Side-chain swaps in a minibinder against octanoyltransferase

The target is octanoyltransferase from Candidatus Kryptonia.

Target sequence: MRAILIDIPGLSEFEDVWRLQSLIHKFRVDGKIDDVLIFTEHKHVYTIGKAGDENDFKVGENFLLEVGAKVFKIDRGGKITYHGPGQIVCYPIFKLDEISLDIHSYLRALEEVIIRTLDDYGIRSHRRNGLTGVWVGERKIASIGIKVSHWVTMHGFALNVNTDLRYFDFIFPCGLKDVEMTSMRKILGFDVCLDEVKKKLIAEFEDVFGIEFSGEVNSLKEGLNFLK

Starting binder: MTEEELKNRKKYRKQLKKLLKELLKNIDDGEKNDEIYYEVFKIVMKIPNLDFIFEFSSDNARLSMIEFLEDVIEILQ

Computed backbone of the complex, before any changes:
């Protein structure tokens, strides 16, 4: 399959990248653009999916202001999660019917990309039956949340590389009792280069999905202008 | 839509309703739930021009799948 890579450097505002995703999704549905793979890292943000609400927080509104995090109700499944510095966020915008990939196989392919990337760091990770995401022991290292409309995907996964895991302590675990999060930094005992992890993730996307990148964009602004 | 496509949509709707009943009964067996999810998406892939929205979170996979099944069954009505 051919795809465009959008690798957004630095910390992005969630709402700006959400707008970019929405525009790309619309263009892809209309057949005006190839598939797109977005990598980003967000400023502190909590996102609440379709099944969640403000009761997903353990803390009140005043505390959110104190930690400087924004909150958005969004169109993915599930309840609340956290994004912030040290977490690689990946948004594939793929038209699955054109690549003959069903949604279950797509979710398993995302897990495979992450598992192979972690293996390169000596981190043994796995899937759990009946669940989605990537786990190390009993702890979750990557969360997956998507929307599919007209066979085109939105949202994707978040991999905890150097993530400050304390930000997960402010929310109620979604549907499962006491799900703990982990990160590459917590497992390895030192900070990990995000750019190196991204390069390995990109390489595993090429291998697992059979991607041939037809172009690369290295800013949000250029990503938005590409759609003009 | 062809006459055959309409006939198949009725068949697939019945199959999906059966899978929803099985999923609703099976709370704790993750391996069985994965088998149900696989069958659901295998059926969905066979339905041409299905205008669905699938919304999923790894933190609430079973609920996401129940909601999806309910939505697709309604669309096929």
């Amino acid at each position: 399959m051919r795809a465009i890579l959008i690798d957004i450097p630095g910390l992005s505002e969630f709402e700006d990248v959400w707008r970019l995703q929405s525009l790309i999704h619309k263009f892809r549905v209309d057949g005006k653009i190839d598939d797109v793979l977005i990598f980003t890292e967000h400023k502190h943000v909590y996102t609440i999916g379709k099944a969640g609400d403000e009761n997903d927080f353990k803390v009140g509104e005043n505390f959110l202001l104190e930690v400087g995090a924004k909150v958005f109700k969004i169109d993915r499944g599930g309840k609340i999660t956290y994004h912030g510095p040290g977490q690689i966020v990946c948004y594939p915008i793929f038209k699955l019917d054109e690549i003959s990939l069903d949604i279950h196989s797509y979710l398993r392919a995302l897990e495979e990309v992450i598992i192979r990337t972690l293996d390169d760091y000596g981190i043994r990770s796995h899937r759990r039956n009946g669940l989605t995401g990537v786990w190390v022991g009993e702890r979750k290292i990557a969360s997956i949340g998507i929307k599919v409309s007209h066979w085109v995907t939105m949202h994707g996964f978040a991999l905890n590389v150097n993530t400050d895991l304390r930000y997960f302590d402010f929310i109620f675990p979604c549907g499962l009792k006491d799900v703990e999060m982990t990160s590459m930094r917590k497992i390895l005992g030192f900070d990990v280069c995000l750019d190196e992890v991204k390069k390995k993730l990109i390489a595993e996307f090429e291998d697992v999905f059979g991607i041939e990148f037809s172009g690369e964009v290295n800013s949000l602004k250029e990503g938005l202008n590409f759609l003009k | 839509m062809t006459e055959e496509e309409l006939k198949n949509r009725k068949k697939y709707r019945k199959q999906l309703k059966k899978l929803l009943k099985e999923l609703l009964k099976n709370i704790d067996d993750g391996e069985k739930n994965d088998e149900i999810y696989y069958e659901v998406f295998k059926i969905v892939m066979k339905i041409p021009n299905l205008d669905f929205i699938f919304e999923f979170s790894s933190d609430n996979a079973r609920l996401s799948m129940i909601e999806f099944l309910e939505d697709v069954i309604e669309i096929l009505q």

Every binding outcome here is computed from predicted structures, and neither is measured.

Trial 1. What do M45->A and S58->D do to the starting binder? Prediction: Affinity increases greatly, and this design becomes the incumbent. In a loop, D58 keeps serine's hydrogen bonds to target I144 and takes over the salt bridge to target K140 from binder D59. In helix 2, A45 gives up most of methionine's packing on target S100, L101, D102 and W151. Either swap could drive the gain.

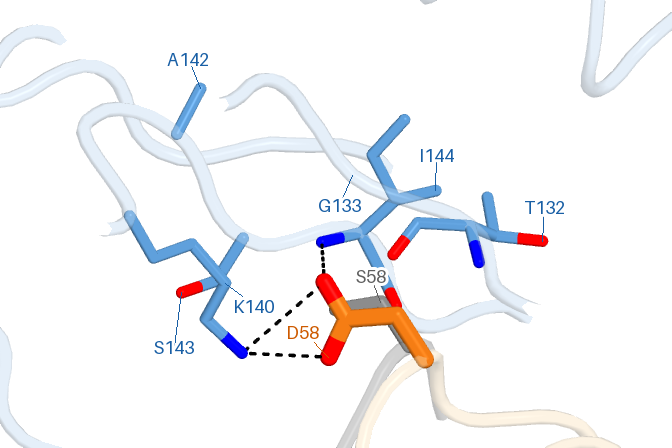
S58->D near target K140, S143 and I144, with the old side chain gray, the new one orange and target residues blue. Each close-up shows one of several predicted models, with close polar atoms joined by dashes; a bond that most other predictions lack is treated as absent in the text.

Trial 2. How does the loop swap I53->E fare? Prediction: The variant is expected to be a much weaker binder. Isoleucine rests against target K147, whereas glutamate only grazes it. Packing along the lysine's carbon chain may matter more here than an opposite charge.

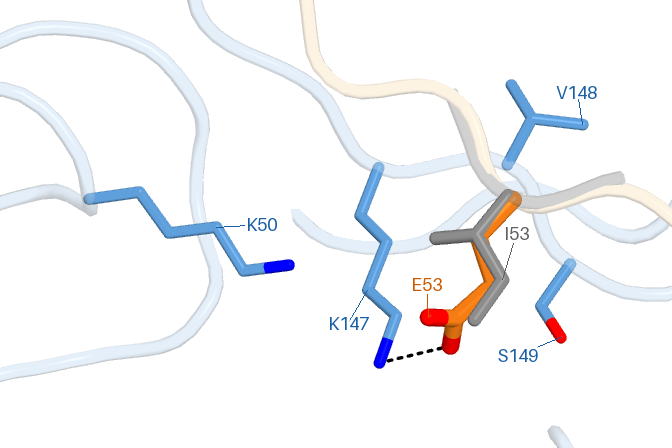
I53->E beside target K50, K147, V148 and S149.

Trial 3. What follows from F41->L in helix 2 with F56->G in the strand? Prediction: Binding weakens sharply. In the incumbent, F41 contacts target D102, I103 and H104, while F56 lies on target L107, T132 and I146. The variant cannot be placed reliably on the target, plausibly because both rings are gone.

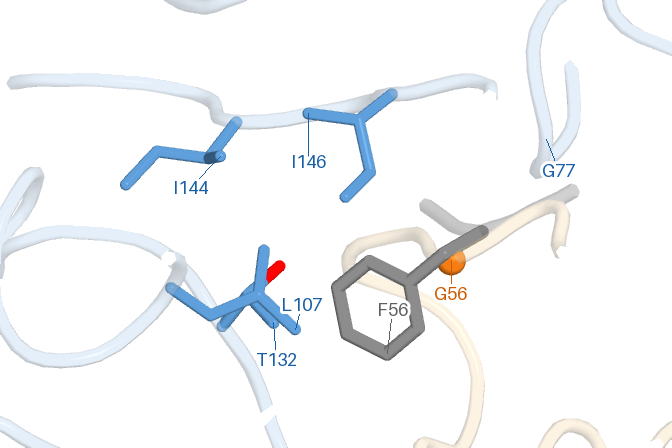
F56->G near target L107, T132 and I146.

Trial 4. What happens with D34->L in helix 2? Prediction: Affinity decreases steeply. Leucine cannot reproduce aspartate's salt bridge to target R108 or its hydrogen bond to the target G130 backbone. Binder G30 also loses its backbone bond to that glycine, suggesting that aspartate secures this stretch of helix.

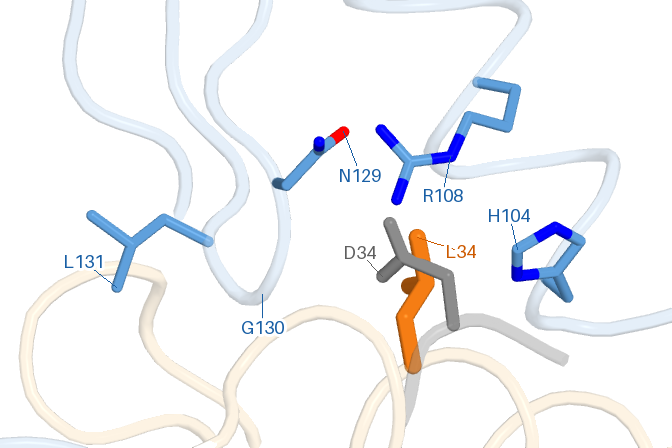
D34->L beside target R108, N129 and G130.

Trial 5. Does adding a hydroxyl through F41->Y matter? Prediction: The swap is predicted to weaken binding greatly. The ring still meets target I103 and H104 but leaves D102. Binder D34 loses its salt bridge to target R108, and binder V44 its contact with target W151, so the longer side chain may displace the helix.

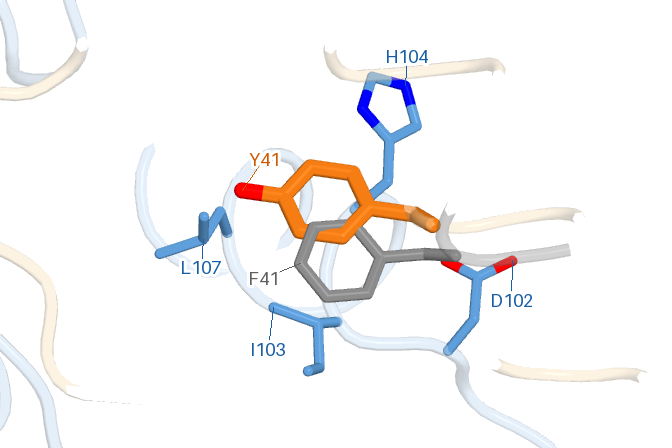
F41->Y near target D102, I103 and H104.

Trial 6. How does I53->R combine with the strand swap S57->A? Prediction: A far weaker binder is expected. R53 puts a positive charge close to target K147, where isoleucine packs, and A57 retains little of serine's contact with target G77. Repulsion is a plausible cause, although neither swap is tested alone.

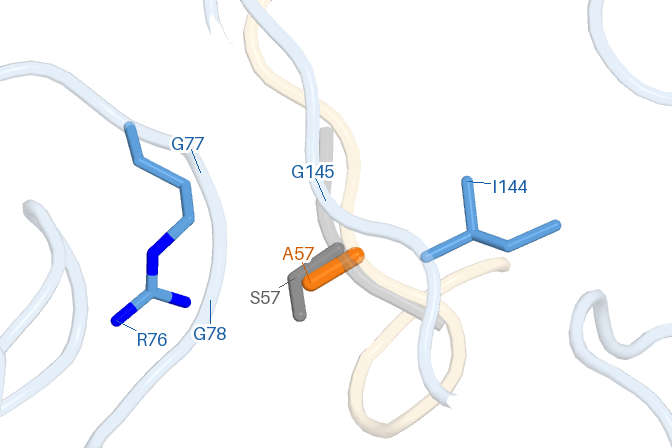
S57->A beside target G77, G78, I144 and G145.

Trial 7. What about Y38->T and V44->R, both in helix 2? Prediction: Affinity decreases markedly, and no dependable bound arrangement emerges. In the incumbent, Y38 only brushes target H104 and S105, while V44 sits against target W151. A long, charged arginine may suit that nonpolar contact poorly, but threonine could contribute too.

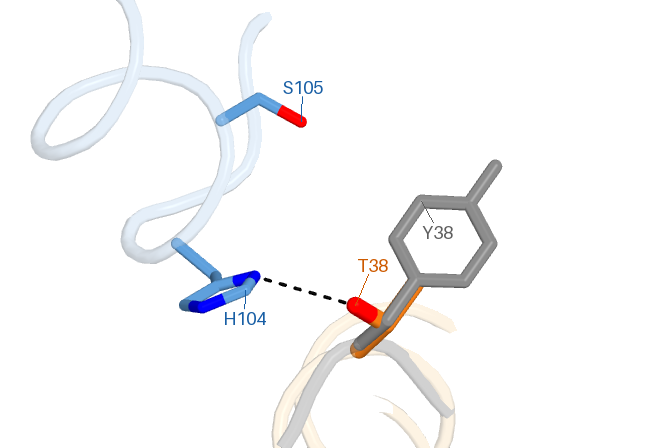
Y38->T near target H104 and S105.

Trial 8. How does the strand respond to F54->Y and F56->L? Prediction: Binding weakens. Y54 still contacts target I103, I146 and V148, L56 still contacts target L107, T132 and I146, and both keep their backbone bonds. Binder D59 loses a hydrogen bond to target K79, but contacts at the swapped positions do not explain the decline.

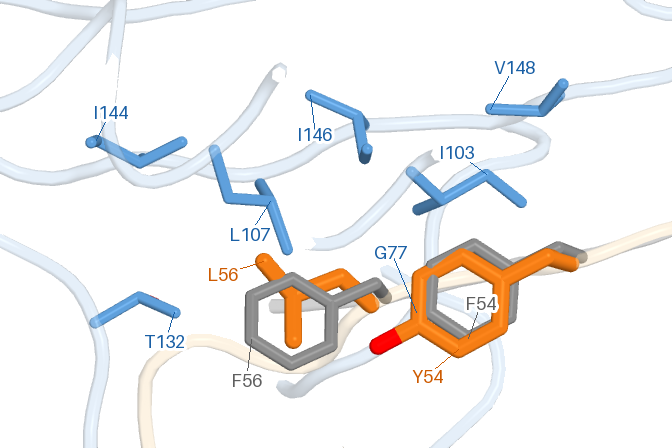
F54->Y and F56->L among target I103, L107, I146 and V148.

Trial 9. What does N60->L do in the loop after the strand? Prediction: Affinity decreases. Leucine settles against target G78 and K79, where asparagine makes little contact, but binder D59 loses its hydrogen bond to the target K79 backbone. The added packing may not repay that loss.

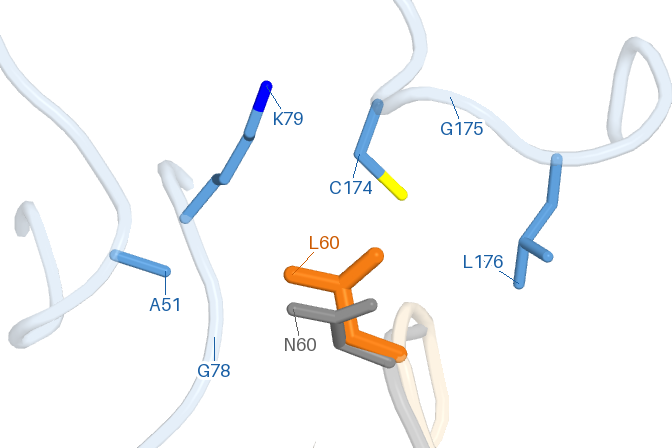
N60->L near target A51, G78 and K79.

Trial 10. And F52->L, in the loop before the strand? Prediction: This is expected to be a much weaker binder. Phenylalanine spans target I103 and W151, whereas leucine merely skims target V148. Binder V44 also loses its packing on target W151, as do binder F54 and F56 on target I146, suggesting that the ring supports the wider hydrophobic patch.

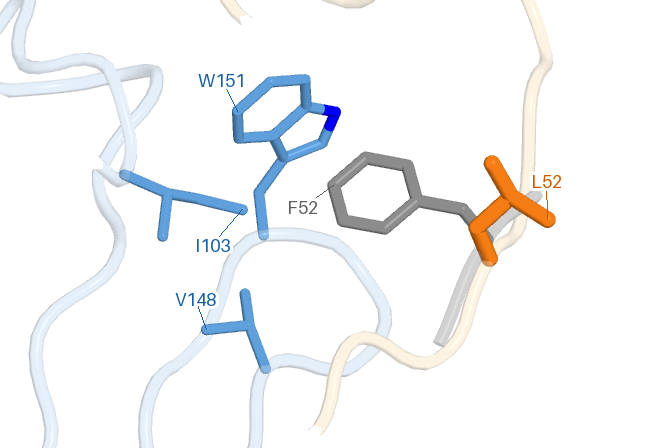
F52->L beside target I103, V148 and W151.

Trial 11. What is the effect of F54->I? Prediction: Binding weakens substantially. Isoleucine keeps the backbone bond and packing with target V148 but no longer reaches target I103 or I146. Hydrophobicity alone seems insufficient without the ring's reach.

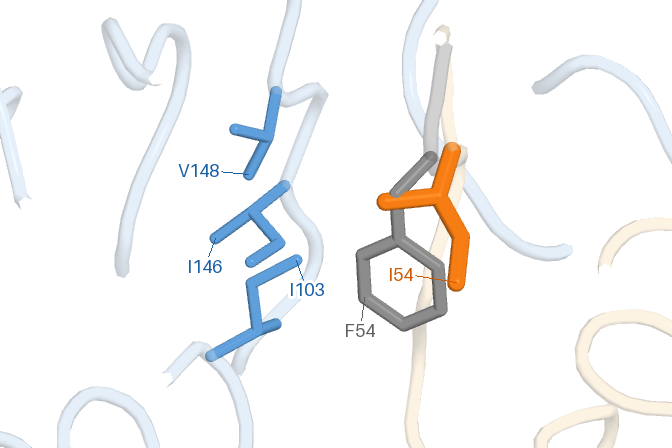
F54->I near target I103, I146 and V148.

Trial 12. Where do the loop swaps F52->W and N60->Q lead? Prediction: Together they decrease affinity. W52 keeps target I103 and W151 and adds V148, while Q60 meets target G78. Binder V44, however, loses its contact with target W151. The larger ring may crowd this patch, though its effect cannot be separated from glutamine's.

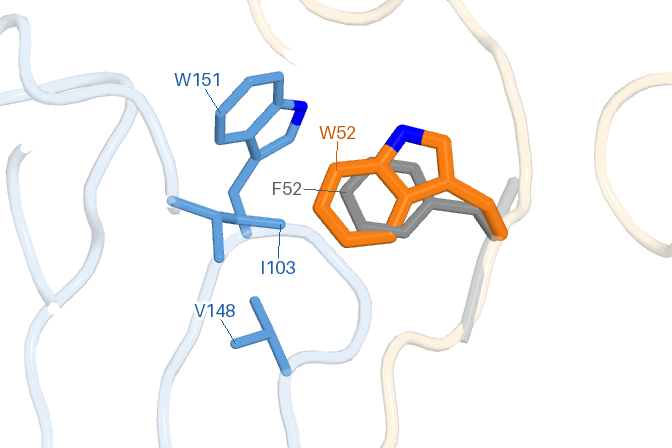
F52->W among target I103, V148 and W151.

Trial 13. What comes of F41->H? Prediction: The swap is predicted to strengthen binding, and it joins the incumbent. Histidine contacts target D102, I103 and H104 just as phenylalanine does, so the contacts leave the gain unexplained. A compact, polar ring may suit this partly polar surface better than phenylalanine or the longer tyrosine.

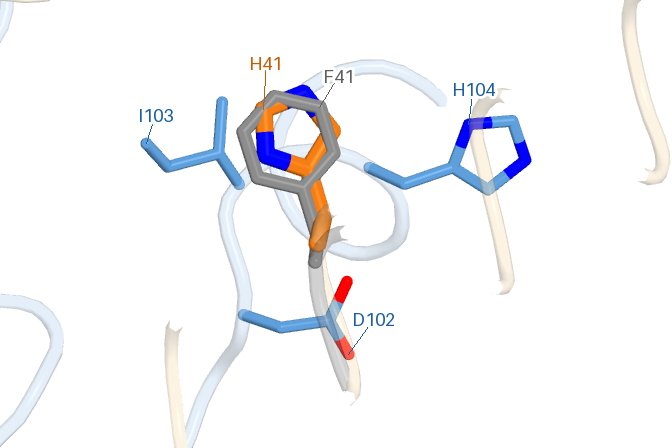
F41->H beside target D102, I103 and H104.

Trial 14. How does Y38->L compare with the incumbent? Prediction: A stronger binder is expected, and L38 is carried forward. With binder H41 in place, both tyrosine and leucine lie against target H104, but after the swap binder Y37 does too. The smaller side chain may let the helix settle more snugly.

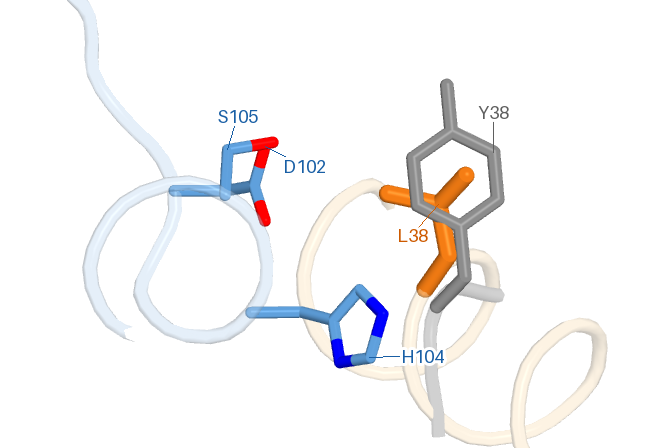
Y38->L near target D102, H104 and S105.

Trial 15. What if L38->F accompanies F56->I? Prediction: Binding weakens. F38 maintains the contact with target H104, but binder Y37 loses it. I56 keeps target L107 and I146 while giving up packing on target T132 and a backbone bond to target G77. Either swap could be responsible.

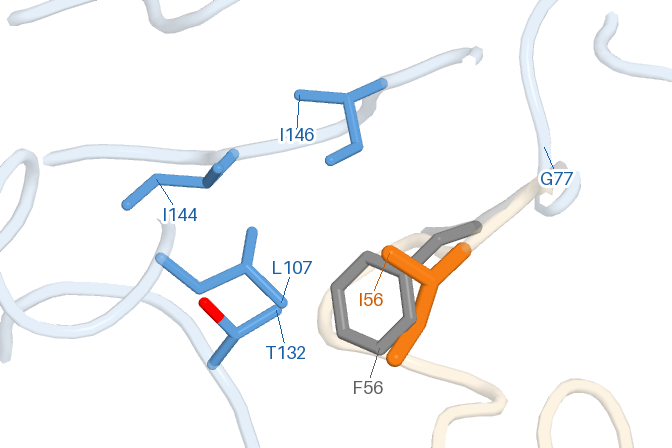
F56->I among target G77, L107, T132 and I146.

Trial 16. What does E55->Y change in the strand? Prediction: Affinity stays about level, so the incumbent keeps E55. Glutamate forms a salt bridge with target K50, whereas tyrosine lies against target K50, D75, R76 and K147. Broader packing appears to offset the lost charge pair.

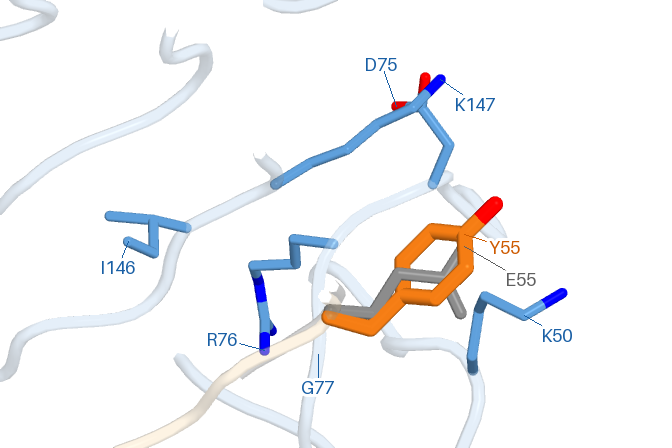
E55->Y beside target K50, D75, R76 and K147.

Trial 17. How does A61->P play out at the start of helix 3? Prediction: Affinity increases, and P61 enters the incumbent. Alanine hardly reaches target G130, while proline rests on target L131. Proline is often tolerated at a helix's start, and its ring may add both nonpolar contact and rigidity, even though binder S57 loses contact with target G78.

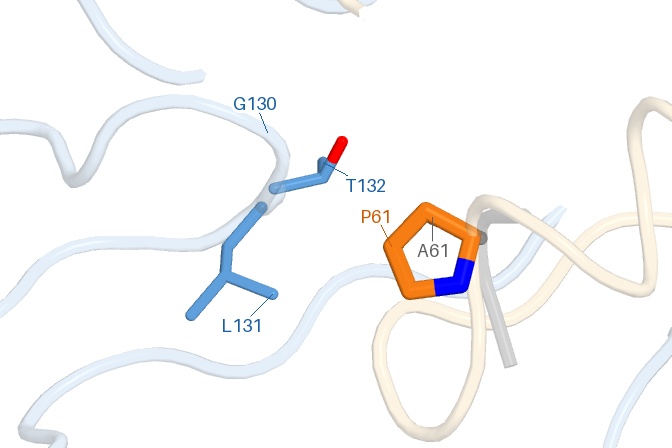
A61->P near target G130, L131 and T132.

The best design overall carries Y38->L, F41->H, M45->A, S58->D and A61->P. Its interface is modelled with confidence, and it is expected to be a much stronger binder than the starting design.

Final binder: MTEEELKNRKKYRKQLKKLLKELLKNIDDGEKNDEIYLEVHKIVAKIPNLDFIFEFSDDNPRLSMIEFLEDVIEILQ

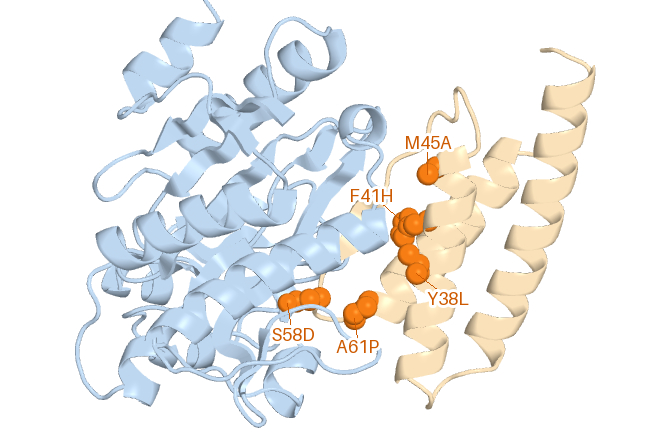
The whole final complex, with the target pale blue, the binder pale orange and side chains that differ from the start as orange spheres.

What does this target want from a binder? The predictions favor a strand and adjoining loop in which binder positions 54, 56 and 58 form backbone hydrogen bonds with target V148, I146 and I144. Phenylalanines at binder positions 52, 54 and 56 cover the neighboring hydrophobic surface, supported by V44 on target W151 and I53 on target K147. Aspartates at binder positions 34 and 58 pair with target R108 and K140, although the gain with D58 is seen only alongside A45. Around target H104, the favored binder residues are leucine at 38 and histidine at 41, while proline at 61 suits target L131. Binder position 55 accepts glutamate or tyrosine.

The predictions disfavor trading the binder's ring at 52 or 54 for an aliphatic side chain, placing glutamate at 53 or tyrosine at 41, and putting leucine at 34 or 60. Paired swaps also caution, less directly, against arginine at 44 or 53 and smaller side chains at 56.